A surface that mixes aromatic rings with charged side chains, many of them on loops, poses a double problem: a binder must cover the greasy parts while leaving polar groups either a partner or access to water. Here that surface belongs to an NlpC/P60 domain-containing protein from Bacteroidota, and the binder is a 94-residue minibinder.

Target sequence: MGTSNNSDISIHNGITMNPVDRVKDKEAAKINPTEGNTLQKKYASMLGVLPNMLHNFSLYQFIDEWYGVRYRYGGTDKSGIDCSAFVQRLYEQVFGTDVVRTAFEQFQSVDLMKNINNLREGDLVFFRIHRKRISHVGIYLVNNFFVHASLSQGVMISNLNEDYWQRFFAGAGRVMHDNG

Starting binder: MSEYEEILEVLPAHPKGNPIMKVLPSAEELGVSEEEANKRLDVAQEIVKFPEEKAEQLKEVIERAEKGEKLSEEEEIMLELGKLFLEEVKEEKQ

Folding the sequences together gives this model.
């Protein structure tokens, strides 16, 4: 009988919104830019989370600015970008961190996770496509979604639970941000 | 059933993010320059953007190839991608 409010009175579509009580506190701090609120709503819908779960405005501003940029082998800018260069651009602009150039070097440079249940925003996810060394990389967001420059559709958000990404998943790691 | 018929059966119907686009080999795997790999990527990306148009174009390319007609470089790439797509669909059936 302990249903004393996960406070979801409107579960018409079977969605339970556990963090609803915290939304009230965010109303008092509505100093977010209008563009930020629009981006949060857009990406929260895409990622299947509440907008207030997306805290890093500059991250989603970056993702939105780059979304759909086509893949180019060896590409490094908006005329075409490859997967590891996309990680470089995102980390430089959003996290102020330089990351090495290739997916394989990035894989060698991160603190590899023993337990992928510890994934958090910004962690790198790696794939071995075509039975080679690490050949693809993306950046974890939330709810098993990651952003990457895909070969077929350019910069896009994908989900680790899709059969394709599960089949080729090769590991995940955390970029070591140490200014020491 | 000819290779032609099998390729055509799979082109318009693959719903899971177009396997051709997800499984393209790298330049190293193809044994070609980055420029040549990017030519293949260009064709693949157009198939994603214009799937019905490109499926009809590939049908004509296949018919000409079966007759032994010479194909352009782009048409050979389209046929190569169609074969990769077919391989991916066959692997998914299992």
């Amino acid at each position: 009988m302990g249903t004393s409010n996960n406070s979801d009175i409107s579960i018409h579509n079977g969605i339970t919104m556990n963090p609803v009580d915290r939304v009230k506190d965010k109303e008092a701090a509505k100093i977010n830019p209008t563009e930020g609120n629009t981006l949060q709503k857009k990406y929260a819908s895409m990622l299947g989370v509440l907008p207030n779960m997306l805290h890093n405005f500059s991250l989603y501003q970056f993702i939105d600015e780059w979304y759909g940029v086509r893949y180019r082998y060896g590409g490094t800018d908006k005329s075409g970008i490859d997967c590891s260069a996309f990680v470089q651009r995102l980390y430089e602009q959003v996290f102020g961190t330089d990351v090495v150039r290739t997916a394989f070097e990035q894989f060698q440079s991160v603190d590899l996770m023993k337990n992928i249940n510890n994934l958090r925003e910004g962690d790198l996810v790696f794939f071995r496509i075509h039975r080679k060394r690490i050949s693809h990389v993306g950046i974890y967001l939330v709810n098993n979604f990651f952003v990457h420059a895909s070969l077929s559709q350019g910069v896009m958000i994908s989900n680790l639970n899709e059969d394709y990404w599960q089949r080729f998943f090769a590991g995940a790691g955390r970029v070591m941000h140490d200014n020491g | 059933m000819s290779e032609y018929e099998e390729i055509l059966e799979v082109l318009p119907a693959h719903p899971k993010g177009n396997p051709i686009m997800k499984v393209l080999p790298s330049a190293e795997e193809l044994g070609v320059s980055e420029e040549e790999a990017n030519k293949r990527l260009d064709v693949a990306q157009e198939i994603v953007k214009f799937p019905e148009e490109k499926a009809e174009q590939l049908k004509e390319v296949i018919e000409r190839a079966e007759k032994g007609e010479k194909l352009s470089e782009e048409e050979e790439i389209m046929l190569e991608l169609g074969k990769l797509f077919l391989e991916e669909v066959k692997e998914e059936k299992q």

All structures and binding changes here are computed, not measured in the lab. Each round mutates the running best, initially the starting binder, so mutated residues are always the binder's.

Round 1 changes Met21 to Arg, Glu29 to Asn and Glu91 to Arg. Met21 rests on target Ser152, Glu29 lies against target His130, and Glu91 grazes target Arg167. Predicted affinity stays about the same, and the starting binder is retained. The variant cannot be placed reliably, so contacts offer no explanation.

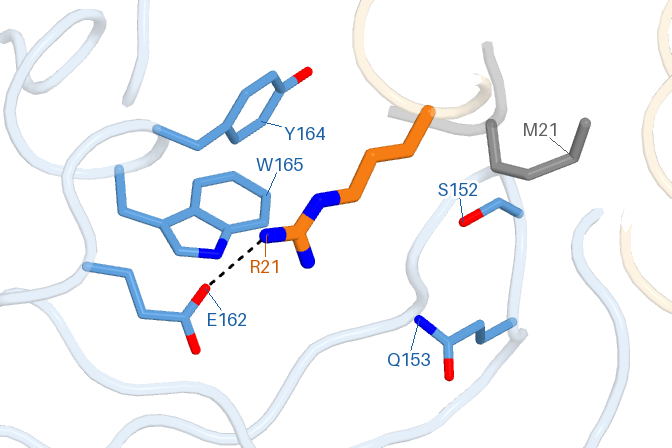
Met21 to Arg, with the old side chain gray, the new one orange, and target residues including Ser152 and Tyr164 blue. The close-ups each come from a single predicted structure, whose polar contacts are dashed; the text goes by what most predictions agree on, which may be fewer bonds.

Round 2 changes Met21 to Gln and Asn38 to Met. Loop residue Met21 contacts target Ser152, while Asn38, in helix 2, meets target Arg72 and Tyr73 and hydrogen-bonds to the latter's backbone. The computed verdict is a loss, and both mutations are dropped. The pose is uncertain, but methionine cannot replace the amide's hydrogen bond, which may contribute.

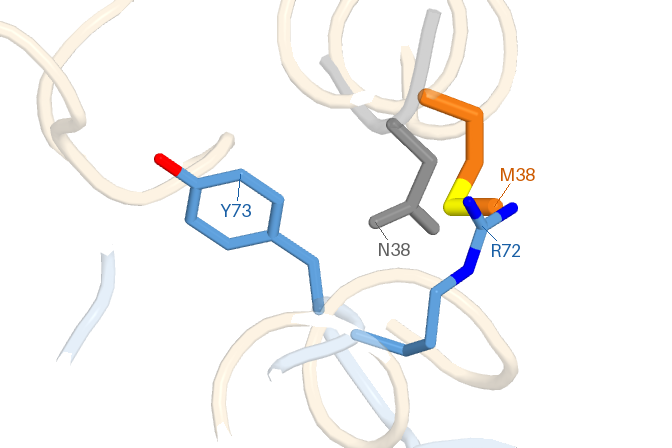
Asn38 to Met beside target Arg72 and Tyr73, with the variant overlaid on the earlier pose.

Round 3 changes Lys22 to His. This loop lysine forms a salt bridge with target Glu162 and meets target Tyr164 through packing and a backbone hydrogen bond. The mutation is predicted to be affinity-enhancing and joins the running best. His22 settles against target Phe168 and binder Met21 gains target Leu151, although binder Asp42 loses its bridge to target Arg70. A compact ring probably suits this aromatic neighborhood better than a long, charged chain.

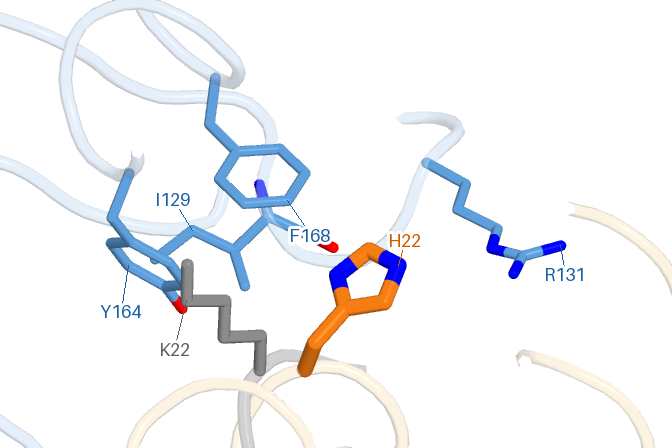
Lys22 to His near target Tyr164 and Phe168, with the old binder overlaid on the new pose.

Round 4 changes Met21 to Glu and Asn38 to Phe. Met21 now touches target Leu151 and Ser152, and Asn38 still engages target Arg72 and Tyr73. Modeled affinity trails that of the running best by a wide margin, so neither stays. No dependable pose emerges. Charge beside a leucine could be costly, as could a bulky ring replacing a hydrogen-bonding amide.

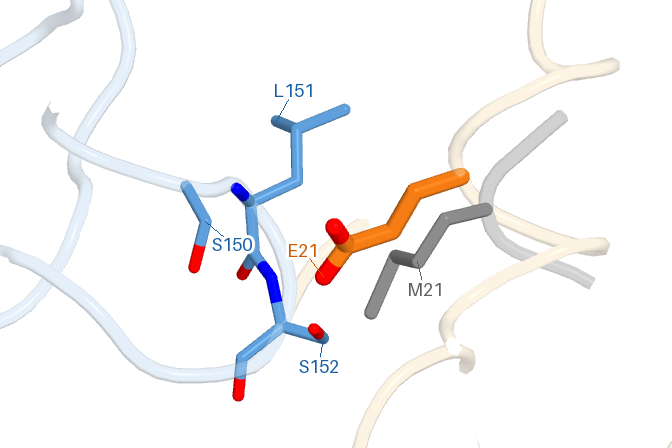
Met21 to Glu near target Ser150, Leu151 and Ser152, with the variant overlaid on the earlier pose.

Round 5 changes Leu41 to Val in helix 2, where the leucine nestles among target Tyr71, Tyr73 and Leu151. Think of this as roughly neutral for predicted binding; leucine stays. Valine loses target Tyr73, but the binder shifts and its residues 21 and 22 gain backbone hydrogen bonds to target Ser152 and Leu151, perhaps compensating.

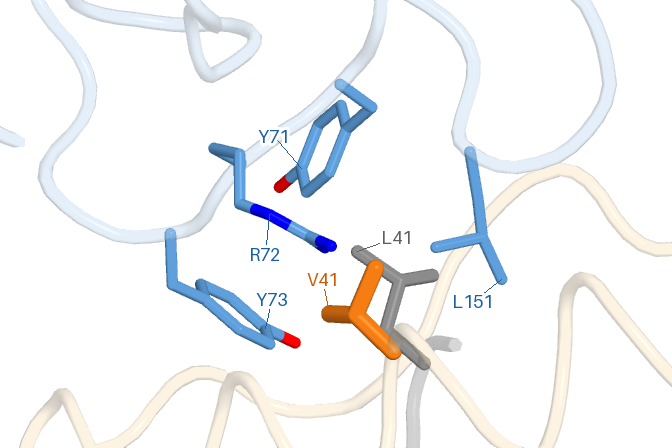
Leu41 to Val among target Tyr71, Arg72, Tyr73 and Leu151.

Round 6 changes Ile20 to Phe, Ala27 to Pro and Gln45 to Arg. The two loop residues have no lasting target contact, while Gln45, in helix 2, hydrogen-bonds to the backbone of target Leu151. The modeled complex is stabilized, and all three carry forward. In a shifted pose, Phe20 brushes target Leu151 and Tyr164, Pro27 rests on target Tyr73, and Arg45 meets target Ser152 but sits near positively charged target Arg70. Binder Pro19 and Met21 also gain backbone hydrogen bonds. The new contacts may outweigh the repulsion, though no single mutation can be credited.

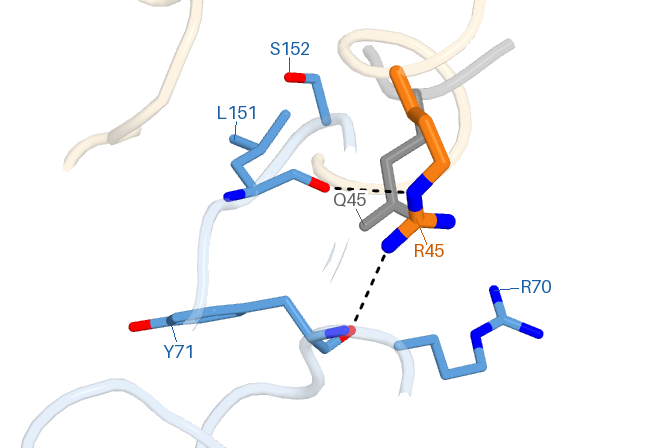
Gln45 to Arg near target Arg70, Tyr71, Leu151 and Ser152.

Round 7 changes Pro19 to Val and Ala44 to Leu. The loop proline's backbone hydrogen-bonds to target Tyr164, and Ala44, in helix 2, touches target Leu151. Predicted affinity goes down, and the pair is discarded. Val19 only skims the tyrosine, and Leu44 finds no regular partner. Losing proline's rigidity may loosen the loop, or leucine may fit poorly.

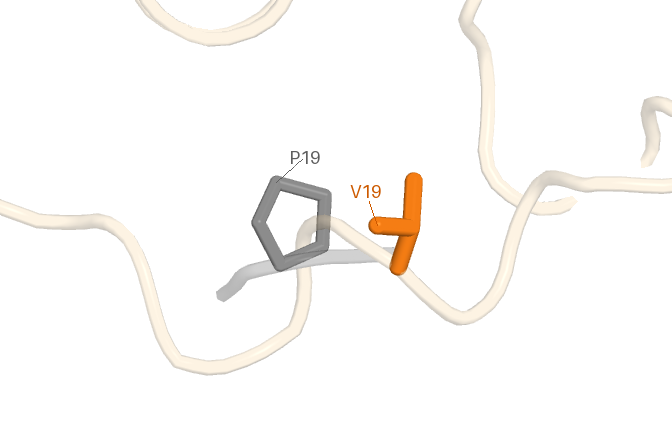
Pro19 to Val, with the old binder overlaid on the new pose and no target residue near enough to draw.

Round 8 changes Phe20 to Lys, Ala44 to Thr and Glu91 to Phe. Phe20 lightly contacts target Leu151 and Tyr164, Ala44 meets that same leucine, and Glu91, in helix 4, now pairs with target Arg131. The computed verdict is a large loss, so the running best stands. The geometry is unreliable, but added polarity near hydrophobic groups and the removed salt bridge are plausible costs.

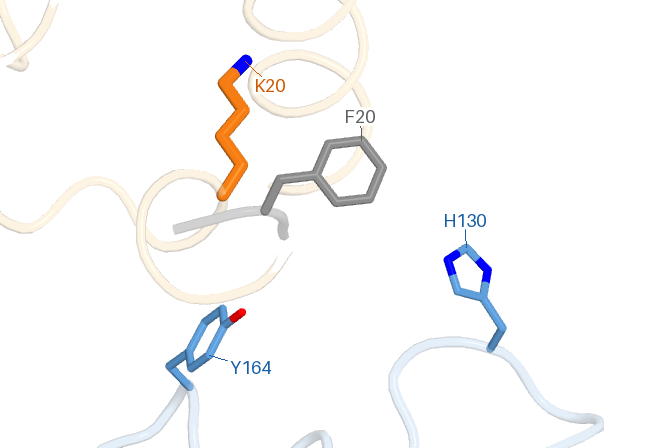
Phe20 to Lys with target His130 and Tyr164.

Round 9 changes Pro25 to Asn, Glu34 to Ser and Glu92 to Trp. Pro25 lies on target His130 and hydrogen-bonds through its backbone to target Tyr73, Glu34 grazes target Tyr73 and Gly74, and Glu92 forms a salt bridge with target Arg167. The set is predicted to be affinity-reducing and is dropped. Asn25 hydrogen-bonds to the histidine and Ser34 meets the tyrosine, but Trp92 hardly reaches the arginine. The pose shifts and binder residues 19, 21 and 22 lose hydrogen bonds, which together with the missing bridge probably outweighs the gains.

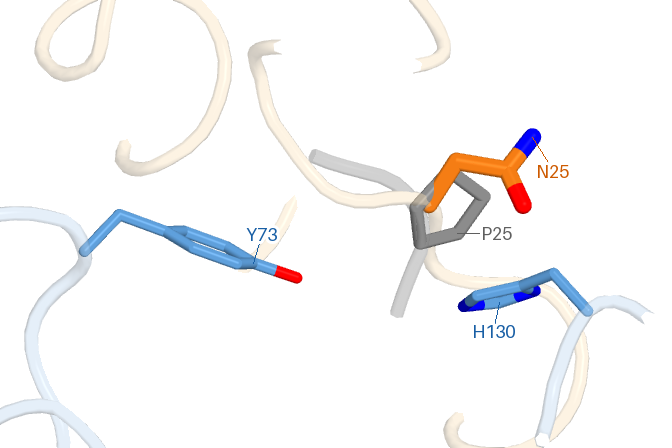
Pro25 to Asn with target Tyr73 and His130.

Round 10 changes Met21 to Tyr, Val23 to Thr and Ala44 to Met. Met21 contacts target Ser152 and Tyr164, Val23 sits among target Ile129, Ser135 and His136, and Ala44 touches target Leu151. Expected affinity exceeds that of the running best, and all three are adopted. Tyr21 keeps both partners and adds a hydrogen bond to target Gln153, Thr23 hydrogen-bonds to the backbone of target Ser135, and Met44 stays against the leucine. The group seems to benefit from adding polar bonds while preserving packing.

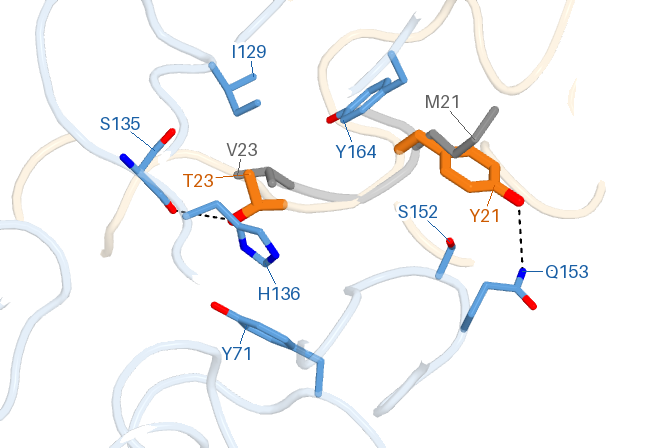
Val23 to Thr and Met21 to Tyr, with target residues including Ser135, His136, Gln153 and Tyr164.

Round 11 changes Tyr21 to Gln and Pro25 to Val. Tyr21 engages target Ser152, Gln153 and Tyr164, while Pro25 spans target Tyr73 and His130. Think of this as a steep downgrade in predicted binding, and neither is kept. With no trustworthy pose, lost aromatic surface and a floppier loop are only possible explanations.

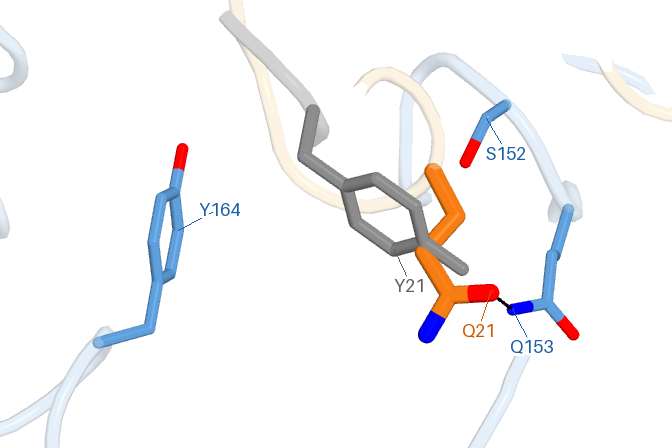
Tyr21 to Gln with target Ser152, Gln153 and Tyr164.

Round 12 changes Asn18 to Ser, Tyr21 to Ile and Glu92 to Asp. Asn18 skims target Tyr164, Tyr21 has the partners just described, and Glu92 touches target Arg131 while pairing with target Arg167. The modeled complex is strongly destabilized, and the set is rejected. Asp92 preserves the salt bridge, but Ser18 and Ile21 make no sustained contact, and neighboring loop contacts disappear. Branched isoleucine may be unable to seat the loop as tyrosine does.

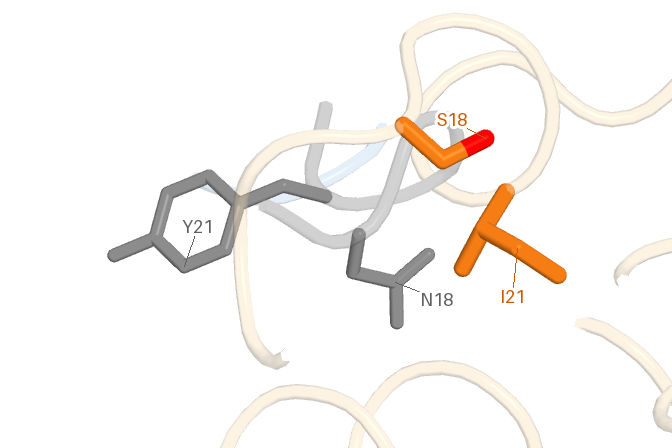
Tyr21 to Ile and Asn18 to Ser, with the old binder overlaid on the new pose and no target residue near enough to draw.

Round 13 changes Tyr21 to Glu, Glu34 to Lys and Glu92 to Gln. Tyr21 and Glu92 start with those same contacts, and Glu34 just reaches target Tyr73 and Gly74. Predicted affinity falls sharply, leaving the running best unchanged. Glu21 hydrogen-bonds to target Ser152 and Lys34 leans on target Tyr73, but Gln92 disengages and binder residues 19, 20 and 22 lose packing. Both the missing ring and the missing salt bridge may matter.

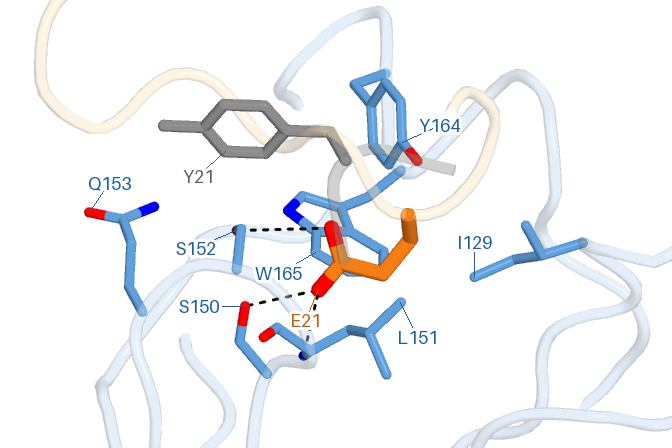
Tyr21 to Glu, with target residues including Ser152, Gln153 and Tyr164.

Round 14 changes Asp42 to Thr, Val48 to Gln and Glu88 to Lys. The two acids form salt bridges with target Arg72 and Arg131, respectively, and Val48 rests on target Ser152. The computed verdict is a heavy loss, and none is retained. Both bridges vanish, Gln48 makes only glancing contact, and binder Tyr21 loses hydrogen bonds, although Lys88 bonds to the backbone of target Ile129. Removing acids opposite arginines probably contributes.

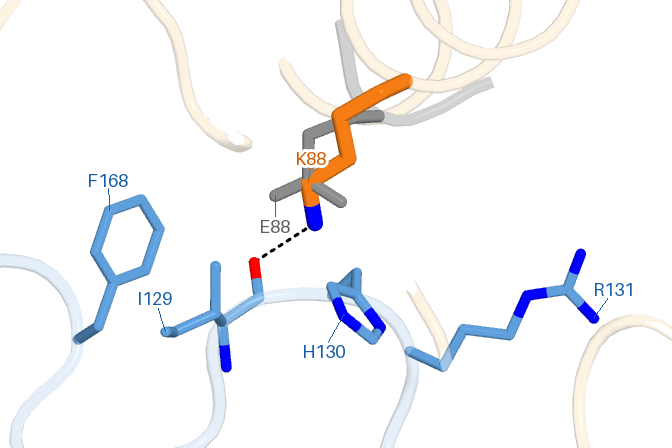
Glu88 to Lys with target Ile129, His130, Arg131 and Phe168.

Round 15 changes Leu41 to Val and Arg45 to Glu. Leu41 contacts target Tyr71, Arg72, Tyr73 and Leu151. Arg45 hydrogen-bonds to the backbones of target Tyr71 and Leu151 but lies close to target Arg70 and Arg72. Predicted affinity exceeds that of the running best, and both are adopted. Val41 keeps the hydrophobic partners, and Glu45 forms a salt bridge with target Arg70. Turning repulsion into attraction is the likely reason, since valine alone is about neutral in round 5, albeit in a different background.

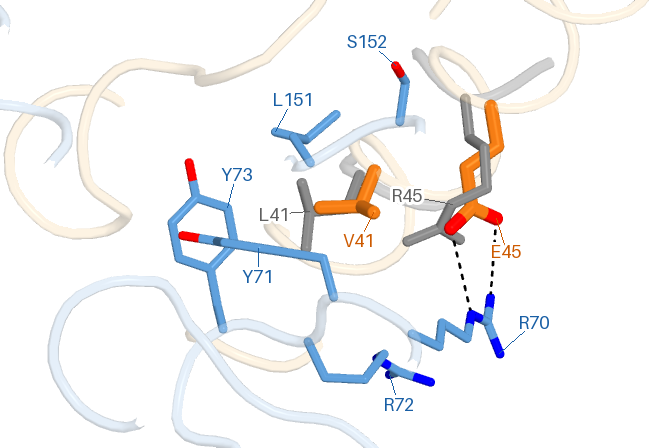
Leu41 to Val and Arg45 to Glu, with target residues including Arg70, Tyr71, Tyr73 and Leu151.

The round 15 design is the overall best, with predicted binding far better than the start's and a confidently modeled interface.

Final binder: MSEYEEILEVLPAHPKGNPFYHTLPSPEELGVSEEEANKRVDVMEEIVKFPEEKAEQLKEVIERAEKGEKLSEEEEIMLELGKLFLEEVKEEKQ

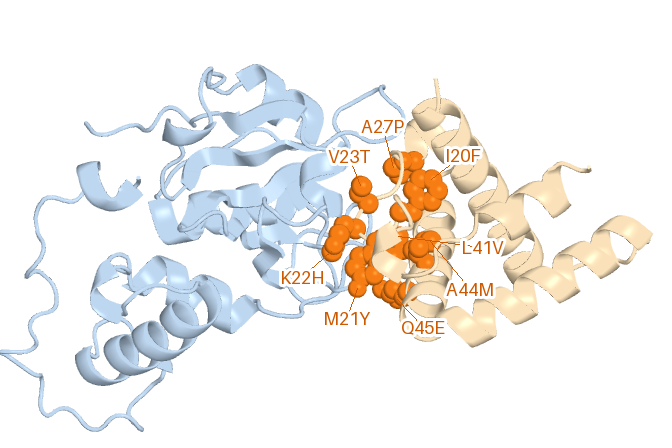
The whole final complex, with the target pale blue, the binder pale orange, and side chains that differ from the start as orange spheres.

The predictions favor a binder whose loop carries rings and well-placed hydrogen bonds. His22 fits among target His148, Met156, Tyr164 and Trp165 and bonds to target Ser150. Tyr21 engages target Ser152, Gln153 and Tyr164, Phe20 covers target Ile129 and His130, and small, polar Thr23 reaches the backbone of target Ser135. Binder prolines 19, 25 and 27 add packing and probably stiffness.

On helix 2, the predictions favor an amide at 38 for the backbone of target Tyr73, nonpolar side chains at 41, 44 and 48 along target Leu151 and Ser152, and acids at 42 and 45 facing target Arg70. Helix 4 supplies Glu88 for target His130 and Glu92 for target Arg167. The changes to avoid, inferred from combined mutations, are replacing the ring at 21 with Gln, Ile or Glu, removing proline at 19 or 25, making 38 hydrophobic, and stripping the acids that face the target's arginines.